The target was a DUF2218 domain-containing protein from Gammaproteobacteria.

Target sequence: MYQAKSKVKAERAAKYVDMLSHHFSRKVTVEKSEACSQVQFPMGLCHMSAVDGALVFRCEADSNDALQAVQSIIDRHIPLLKHIKDTKLDWTLETL

Starting nanobody, numbered sequentially along the chain: EVQLVESGGGLVQAGGSLRLSCVASGITISNNVMAWYRQPPGNERDWVATIVGGLIVYADSVKGRFTVSRDNAKNTLYLQMNSLEPEDTATYYCWDLNHNIWGQGTLVTVSS

Predicted starting complex, target first:
Amino acid sequence: MYQAKSKVKAERAAKYVDMLSHHFSRKVTVEKSEACSQVQFPMGLCHMSAVDGALVFRCEADSNDALQAVQSIIDRHIPLLKHIKDTKLDWTLETL
Amino acid sequence: EVQLVESGGGLVQAGGSLRLSCVASGITISNNVMAWYRQPPGNERDWVATIVGGLIVYADSVKGRFTVSRDNAKNTLYLQMNSLEPEDTATYYCWDLNHNIWGQGTLVTVSS
């Protein structure tokens, strides 16, 4: 199991979780609760949450290539988020 | 008008090869998250592969036999299918995740 996380400051973090959840739910299974969401991609999962004015992503997959694919999908959807559209996410591998 | 059009399907003997094409019009797919799916007769659509940036990830059932590539100049996504088996029989669809657009599909039949 491979995991990576990224945290970015966003005043509208909760709204952005909703926007991304809605976007992805058109094609993949999305489980949404309050300010948290789990997006189930074919190659892995992405947990999205809003915590203290920050947007937090946690990706997980069974291989490094699959993990990187999930990260890249998230990276390519940041431009949908108006006030952080130019942000390049910084990903940190989690210790297993 | 935005369209994805698959082609290259047909009848092929087990062990054979086919190359599928997905031509996009009305959008540029070069930086999009693109995928191949297939729907076996009487079953749900199954994921085959996804290309995102320089990465390609395959379903376990096709790994080593199928190869995805993208020709940006032709705005076309390809699926090279080798060592075909009867269980690969399905209608194959390409999908643009960014625009949520499916093609019409191309039928692949693999005889034993």

All structures and outcomes described here were computed, so they are predictions that no measurement has verified.

The first candidate swapped the binder's Gly53 to Trp in CDR2, where the glycine had only grazed the target's Arg76. It was predicted to bind more loosely than the starting design and was dropped. The nanobody took a different pose, with the tryptophan against the target's His23, Phe24, Lys27, Val28, Phe41, Ile73 and His77. The large ring probably found this partly nonpolar patch at the expense of the original fit.

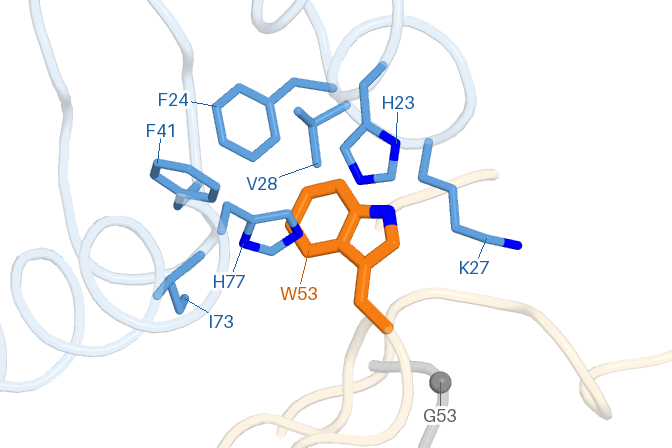
Gly53 to Trp near the target's Phe24, Phe41 and Ile73, with the old binder laid onto the new pose, the old side chain gray, the new one orange and target residues blue. Throughout, dashed lines are the polar contacts of just the one model drawn; some don't hold up in repeat predictions, and the text doesn't count them.

In CDR3, the next swap was Asn98 to Asp, at a residue in faint contact with the target's His23 and His77. Predicted binding was flat, and Asn98 stayed. The aspartate only brushed the target's Lys27 and His77, apparently too peripheral for its negative charge to matter.

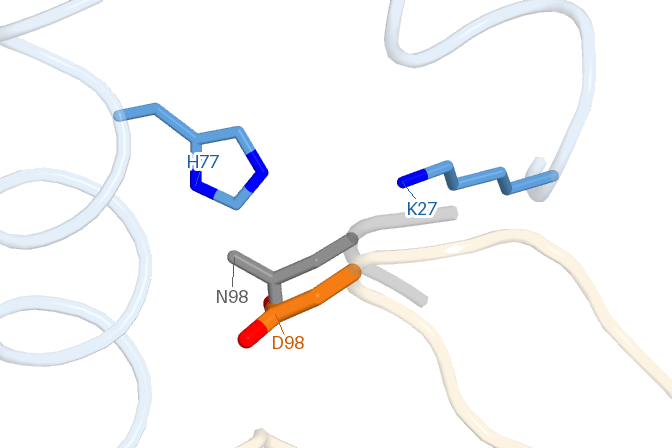
Asn98 to Asp, with the target's Lys27 and His77.

Another candidate changed Val57 to Phe in CDR2, where the valine had rested on the target's Ala66. Modelled engagement improved, making this the best design so far. The pose shifted, and the ring lay along the target's helix at Asp65, Gln68, Ala69 and Ser72. The binder's Tyr37 reached the target's Pro42 and its Tyr58 backbone hydrogen-bonded to Asp65, while its Trp47 left Pro42 for Ala66, Val52 left Ala69 and Leu55 left Gln68. The gain may have come from this reseating as much as from the ring.

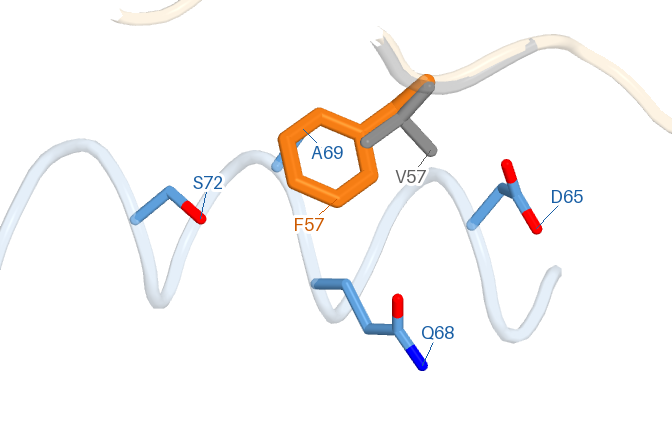
Val57 to Phe beside the target's Asp65, Gln68, Ala69 and Ser72, with the old binder laid onto the new pose.

Leu97 to Ser altered a CDR3 residue that, in the shifted pose, lay against the target's Lys27 and Ile73. Binding was predicted to be far looser, so the leucine was kept. No reliable pose emerged. A small polar side chain probably could not replace the leucine's nonpolar contact with the isoleucine and the lysine's hydrocarbon stem.

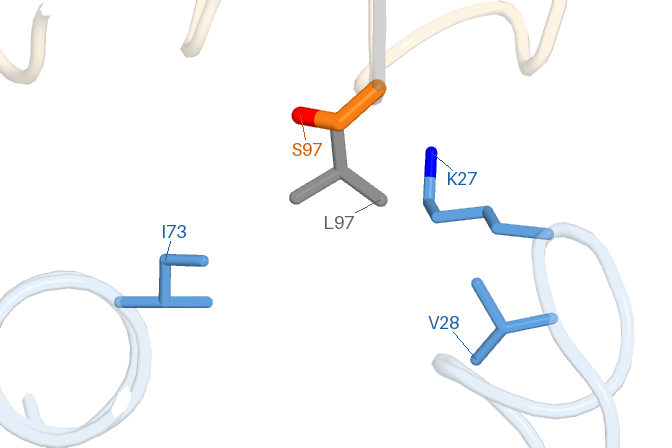
Leu97 to Ser, laid onto the earlier design's pose, with the target's Lys27, Val28 and Ile73.

In CDR1, Val33 to Glu replaced a side chain that sat on the target's Ile73. Computed binding went down, and the swap was discarded. The glutamate leaned on the target's Arg76 and formed a salt bridge with it, but no longer covered Ile73. The charge pair seemingly repaid less than the cost of losing that nonpolar contact and partly stripping a carboxylate of water.

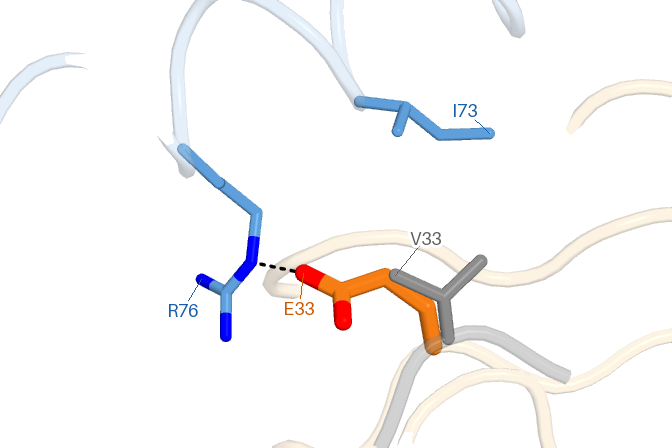
Val33 to Glu, with the target's Ile73 and Arg76.

Phe57 to Tyr added a hydroxyl to the CDR2 ring lying along the target's Asp65, Gln68, Ala69 and Ser72. Predicted engagement fell sharply against the best design so far, which kept Phe57. The complex could not be placed with confidence. The hydroxyl may have lacked room or a partner, but there were no dependable contacts to confirm this.

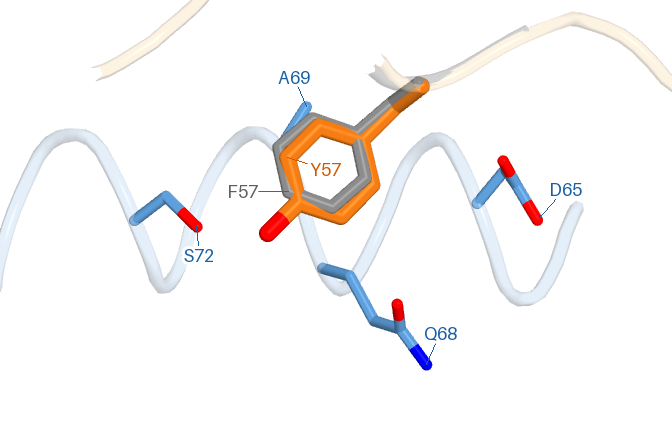
Phe57 to Tyr, laid onto the earlier design's pose, with the target's Asp65, Gln68, Ala69 and Ser72.

One candidate combined Thr50 to Val in CDR2 with Leu97 to Phe in CDR3. The threonine had touched the target's Met43 and Ala69, and the leucine its Lys27 and Ile73. The pair was predicted to bind more tightly and became the best design so far. Val50 kept the Met43 contact, while Phe97 spread across the target's Phe24, Lys27, Phe41, Ile73 and His77 and made a backbone hydrogen bond to Lys27. The binder's Trp47 also regained Pro42, and its Asn100 hydrogen-bonded to the backbone of the target's Arg26. Both swaps plausibly suited their nonpolar surroundings, though this candidate alone could not divide the credit.

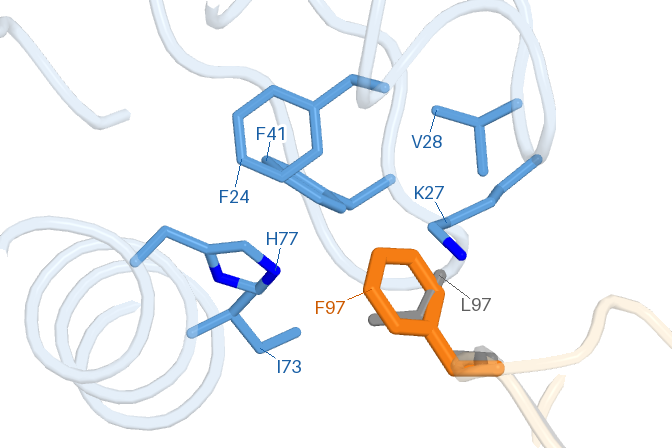
Leu97 to Phe, with the target's Phe24, Lys27, Val28, Phe41, Ile73 and His77.

Phe97 to Leu then took the ring out of that patch while leaving the binder's Val50 in place. The call was for weaker binding in the model, and Phe97 was retained. The leucine packed only against the target's Phe41, and the backbone hydrogen bond to Lys27 was gone. This isolated a real contribution from Phe97, probably because a broad ring spanned the patch better than a branched chain.

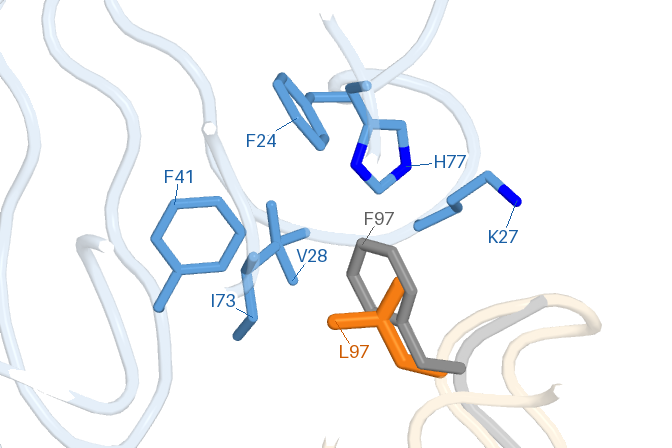
Phe97 to Leu, with the target's Phe24, Lys27, Phe41, Ile73 and His77.

Tyr58 to Ala in CDR2 came together with Asn100 to Gly in CDR3. Tyr58 had bonded through its backbone to the target's Asp65, while Asn100 had bonded to the Arg26 backbone and rested on Lys27. Expected engagement was reduced, and neither swap was kept. Ala58 preserved its backbone bond, but Gly100 held no lasting contact, and the binder's Phe97 lost its hydrogen bond to Lys27. That suggested a loosened CDR3, although a cost from removing the tyrosine could not be excluded.

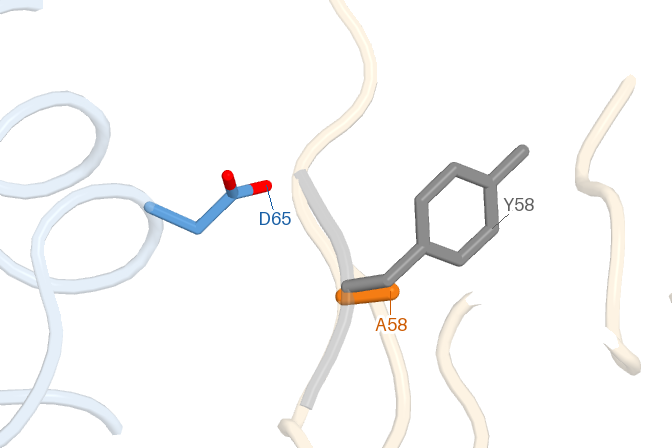
Tyr58 to Ala, with the target's Asp65.

Asn100 to Arg changed that same CDR3 contact with the target's Arg26 and Lys27, this time alone. The candidate was predicted to bind far more loosely and was set aside. The arginine bonded to the backbone of the target's His22 and lay against His23 and Arg26, and the pose shifted. The binder's Val50, Val52 and Leu55 picked up contacts, but its Tyr37 lost Pro42 and its Trp47 lost Met43 and Ala66. A long, positive side chain probably fitted poorly beside the target's own arginine and lysine.

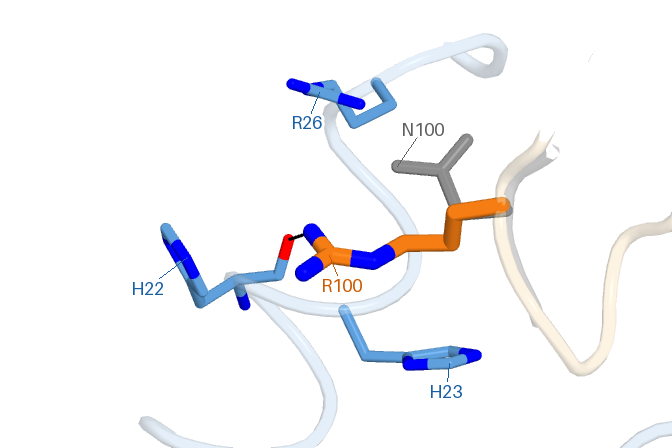
Asn100 to Arg beside the target's His22, His23 and Arg26, with the old binder laid onto the new pose.

Phe57 to Val restored the original CDR2 residue in place of the ring on the target's Asp65, Gln68, Ala69 and Ser72. Predicted binding went up, and this became the best design so far. The valine sat on the target's Asp65 and Ala66. The binder's Trp47 gained a hydrogen bond to the Pro42 backbone, its Val50 reached Pro42, and its Leu55 returned to Gln68. In exchange, its Trp47 left Ala66, and its Tyr58 and Lys63 left Asp65. The preference at position 57 had thus reversed: with Val50 and Phe97 present, the smaller residue may have let the binder settle better against the Pro42 loop.

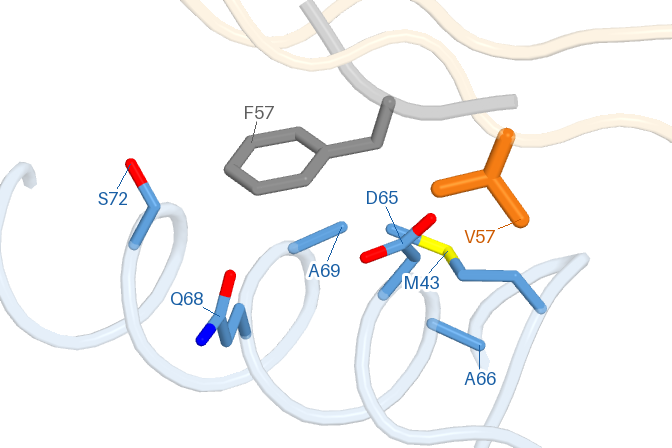
Phe57 to Val, with the target's Met43, Asp65, Ala66, Gln68, Ala69 and Ser72.

Asn98 to Trp enlarged a CDR3 residue whose backbone now hydrogen-bonded to the target's Lys27. Modelled engagement was reduced, so the asparagine remained. The tryptophan kept that bond and added packing against the target's Arg76 and His77. These contacts did not explain the loss, and they showed that touching more of the target was no guarantee of a gain.

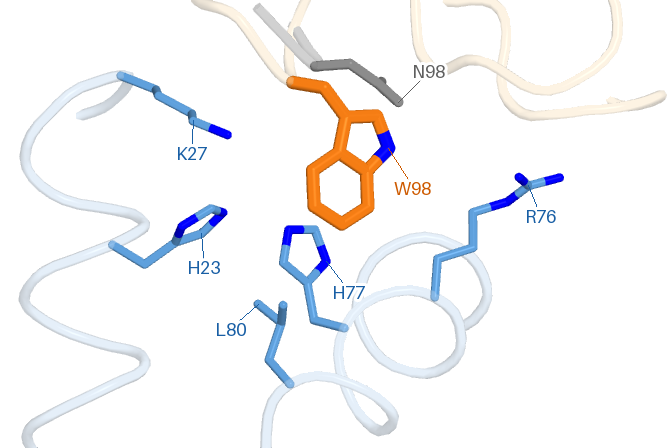
Asn98 to Trp, with the target's His23, Lys27, Arg76, His77 and Leu80.

In CDR1, Asn31 to Arg changed a residue that met the target's Arg76 through a backbone hydrogen bond. The candidate was predicted to be on par with the best design so far and was not adopted. The same bond persisted, and the side chain probably mattered little because the main chain made the contact.

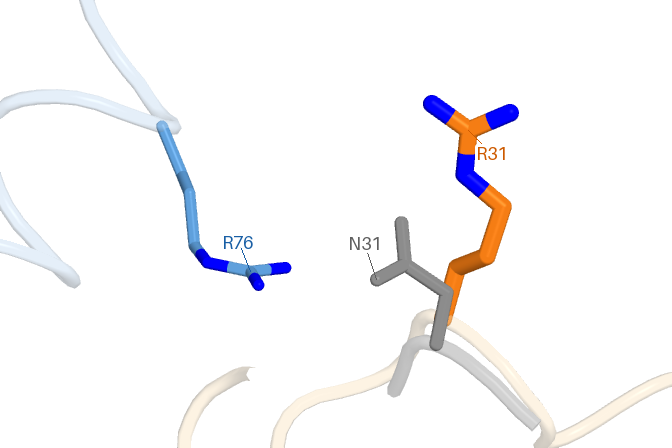
Asn31 to Arg, with the target's Arg76.

Val52 to Phe put a ring where a CDR2 valine had nestled against the target's Ser72, Ile73 and Arg76. Computed binding dropped steeply, and Val52 was kept. The nanobody adopted another pose, with the ring on the target's Phe24, Lys27, Val28, Phe41 and His77, largely the patch that the binder's Phe97 had occupied. The ring was probably too large for the valine's place on the helix and, like Trp53, upset the whole arrangement.

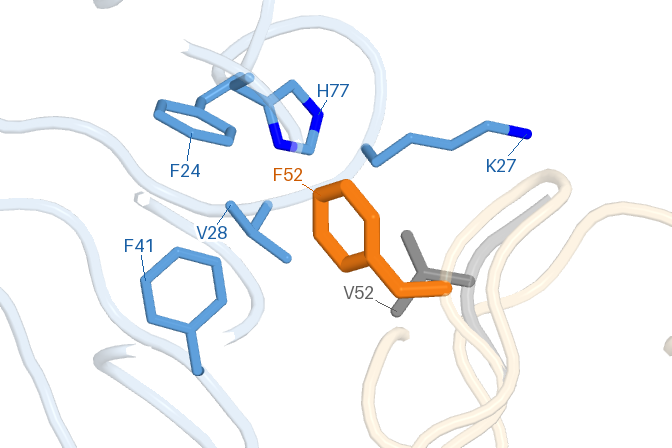
Val52 to Phe beside the target's Phe24, Lys27, Val28, Phe41 and His77, with the old binder laid onto the new pose.

Val50 to Tyr altered the CDR2 residue resting on the target's Pro42 and Met43. Predicted engagement declined, and the swap was not carried forward. The tyrosine touched the same residues, but the binder's Trp47 lost its hydrogen bond to Pro42, its Val52 lost Arg76 and its Val57 lost Asp65. The extra bulk seemed to prop the neighboring side chains away from the target.

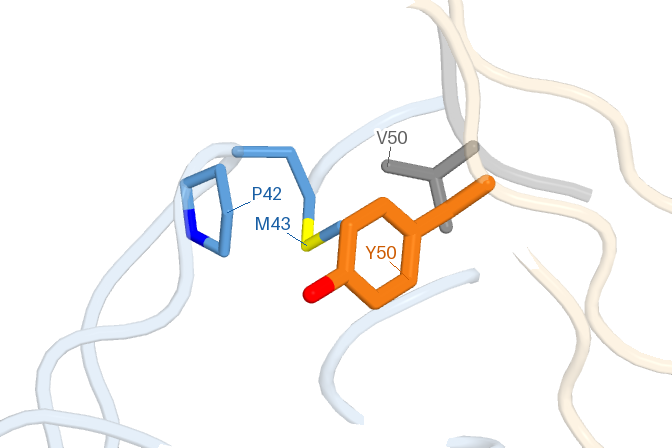
Val50 to Tyr, with the target's Pro42 and Met43.

Phe97 to Asn replaced the CDR3 ring that covered the target's Phe24, Lys27, Phe41, Ile73 and His77. Binding was expected to be much looser, and Phe97 stayed. As with serine, the model found no trustworthy pose, again suggesting that a short polar side chain could not anchor the binder in this largely hydrophobic patch.

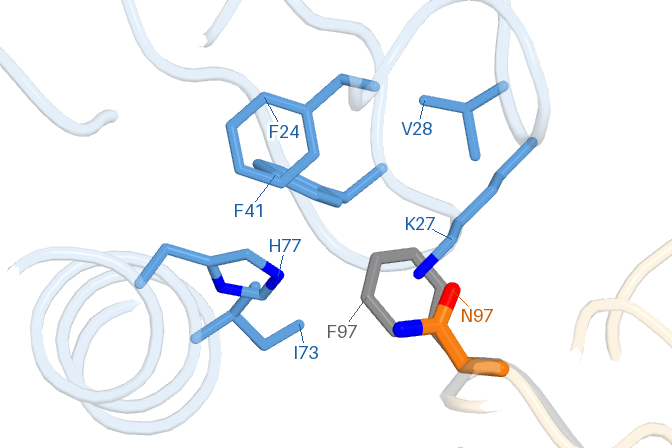
Phe97 to Asn, laid onto the earlier design's pose, with the target's Phe24, Lys27, Phe41, Ile73 and His77.

Leu55 to Ile reshaped a CDR2 side chain that lay on the target's Gln68. Predicted binding held level, and the leucine was left in place. The isoleucine touched the target's Asp65 and Ala69 as well as Gln68, and the binder's Val52 reached Ala69. Either isomer apparently served on this fairly polar stretch of helix.

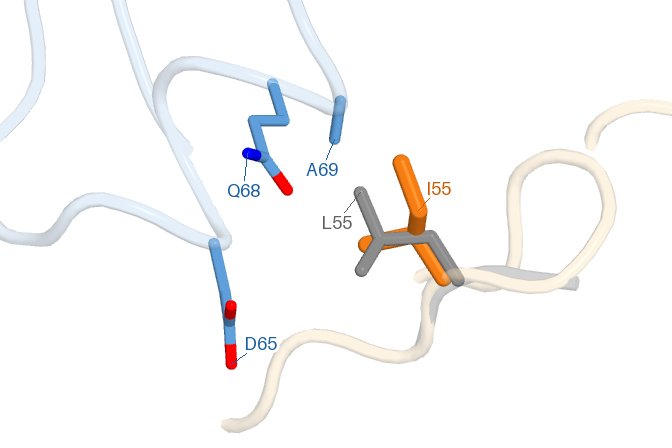
Leu55 to Ile, with the target's Asp65, Gln68 and Ala69.

Phe97 to Tyr added a hydroxyl to the CDR3 ring seated among the target's Phe24, Lys27, Phe41, Ile73 and His77. Modelled engagement was comparable, so the best design so far kept phenylalanine. The tyrosine retained the backbone bond to Lys27, packed against Lys27 and His77, and hydrogen-bonded to His77, while the binder's Val33 gained the target's Arg76. These additions may have offset the packing lost on Phe24, Phe41 and Ile73.

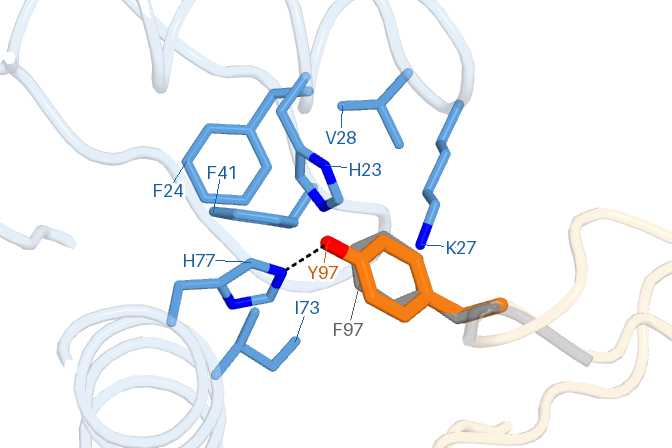
Phe97 to Tyr, with the target's Phe24, Lys27, Phe41, Ile73 and His77.

Phe97 to Gln was paired with Asn98 to Trp in CDR3. Both old residues had bonded through their backbones to the target's Lys27, and Phe97 had filled the patch around Phe24 and Phe41. The candidate was predicted to bind far more loosely and was dropped. The pose shifted, with Gln97 on the target's Val28 and Pro42 and bonded to the Gln40 backbone, and Trp98 on Arg26 and Lys27. The binder's Val52 lost Arg76, and its Asn100 lost the bond to Arg26. Trp98 had already been unfavorable alone, and losing the ring at 97 probably deepened the loss, though glutamine was never tried by itself.

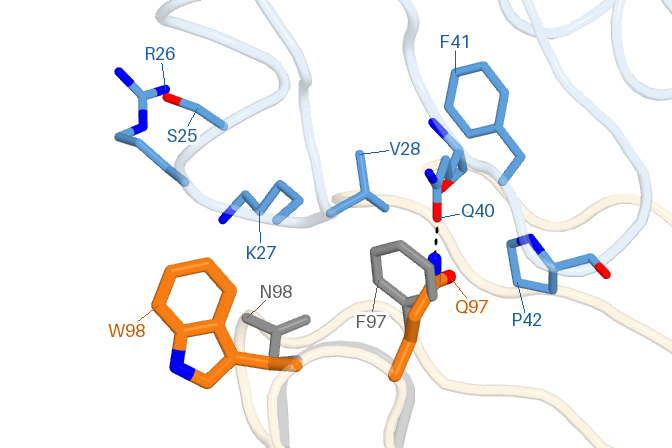
Phe97 to Gln and Asn98 to Trp near the target's Arg26, Lys27, Val28, Gln40 and Pro42, with the old binder laid onto the new pose.

The best design overall carried Thr50 to Val and Leu97 to Phe, with position 57 back at valine. It had a confidently modelled interface and was predicted to bind far better than the starting nanobody.

Final sequence: EVQLVESGGGLVQAGGSLRLSCVASGITISNNVMAWYRQPPGNERDWVAVIVGGLIVYADSVKGRFTVSRDNAKNTLYLQMNSLEPEDTATYYCWDFNHNIWGQGTLVTVSS

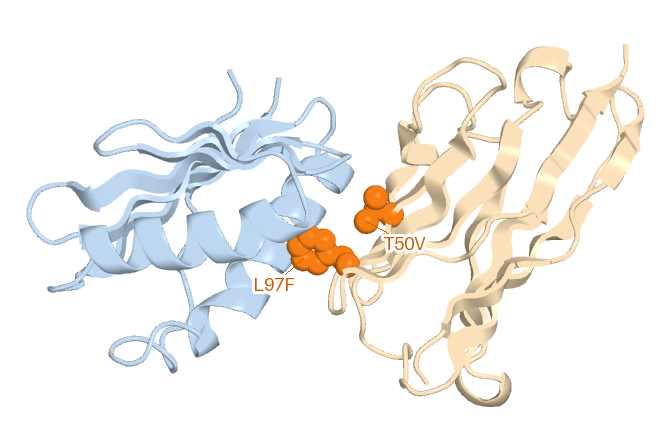
The whole final complex, with the target pale blue, the binder pale orange and the side chains that differ from the start as orange spheres.

Above all, the predictions favored an aromatic ring at binder position 97, facing the target's Phe24, Lys27, Phe41, Ile73 and His77. Phenylalanine and tyrosine were about equal, leucine was poorer, and every candidate with serine, asparagine or glutamine there fared far worse. Around that anchor they favored compact nonpolar side chains on the binder: Val33 on the target's Ile73, Val52 on its Ser72, Ile73 and Arg76, and Val50 alongside framework Trp47 on its Pro42 and Met43. Position 57 depended on its context, with valine preferred once Val50 and Phe97 were present.

The predictions also favored keeping the binder's Asn100 against the target's Arg26 and Lys27. The binder's Trp95 lay on Lys27 too, but like Trp47 it was never varied. There was some latitude at binder positions 31 (Asn or Arg), 55 (Leu or Ile) and, in the starting design, 98 (Asn or Asp). The swaps to avoid, as modelled, were large aromatics at 50, 52, 53 and 98, tyrosine at 57, glutamate at 33 and arginine at 100, even where they made new contacts with the target.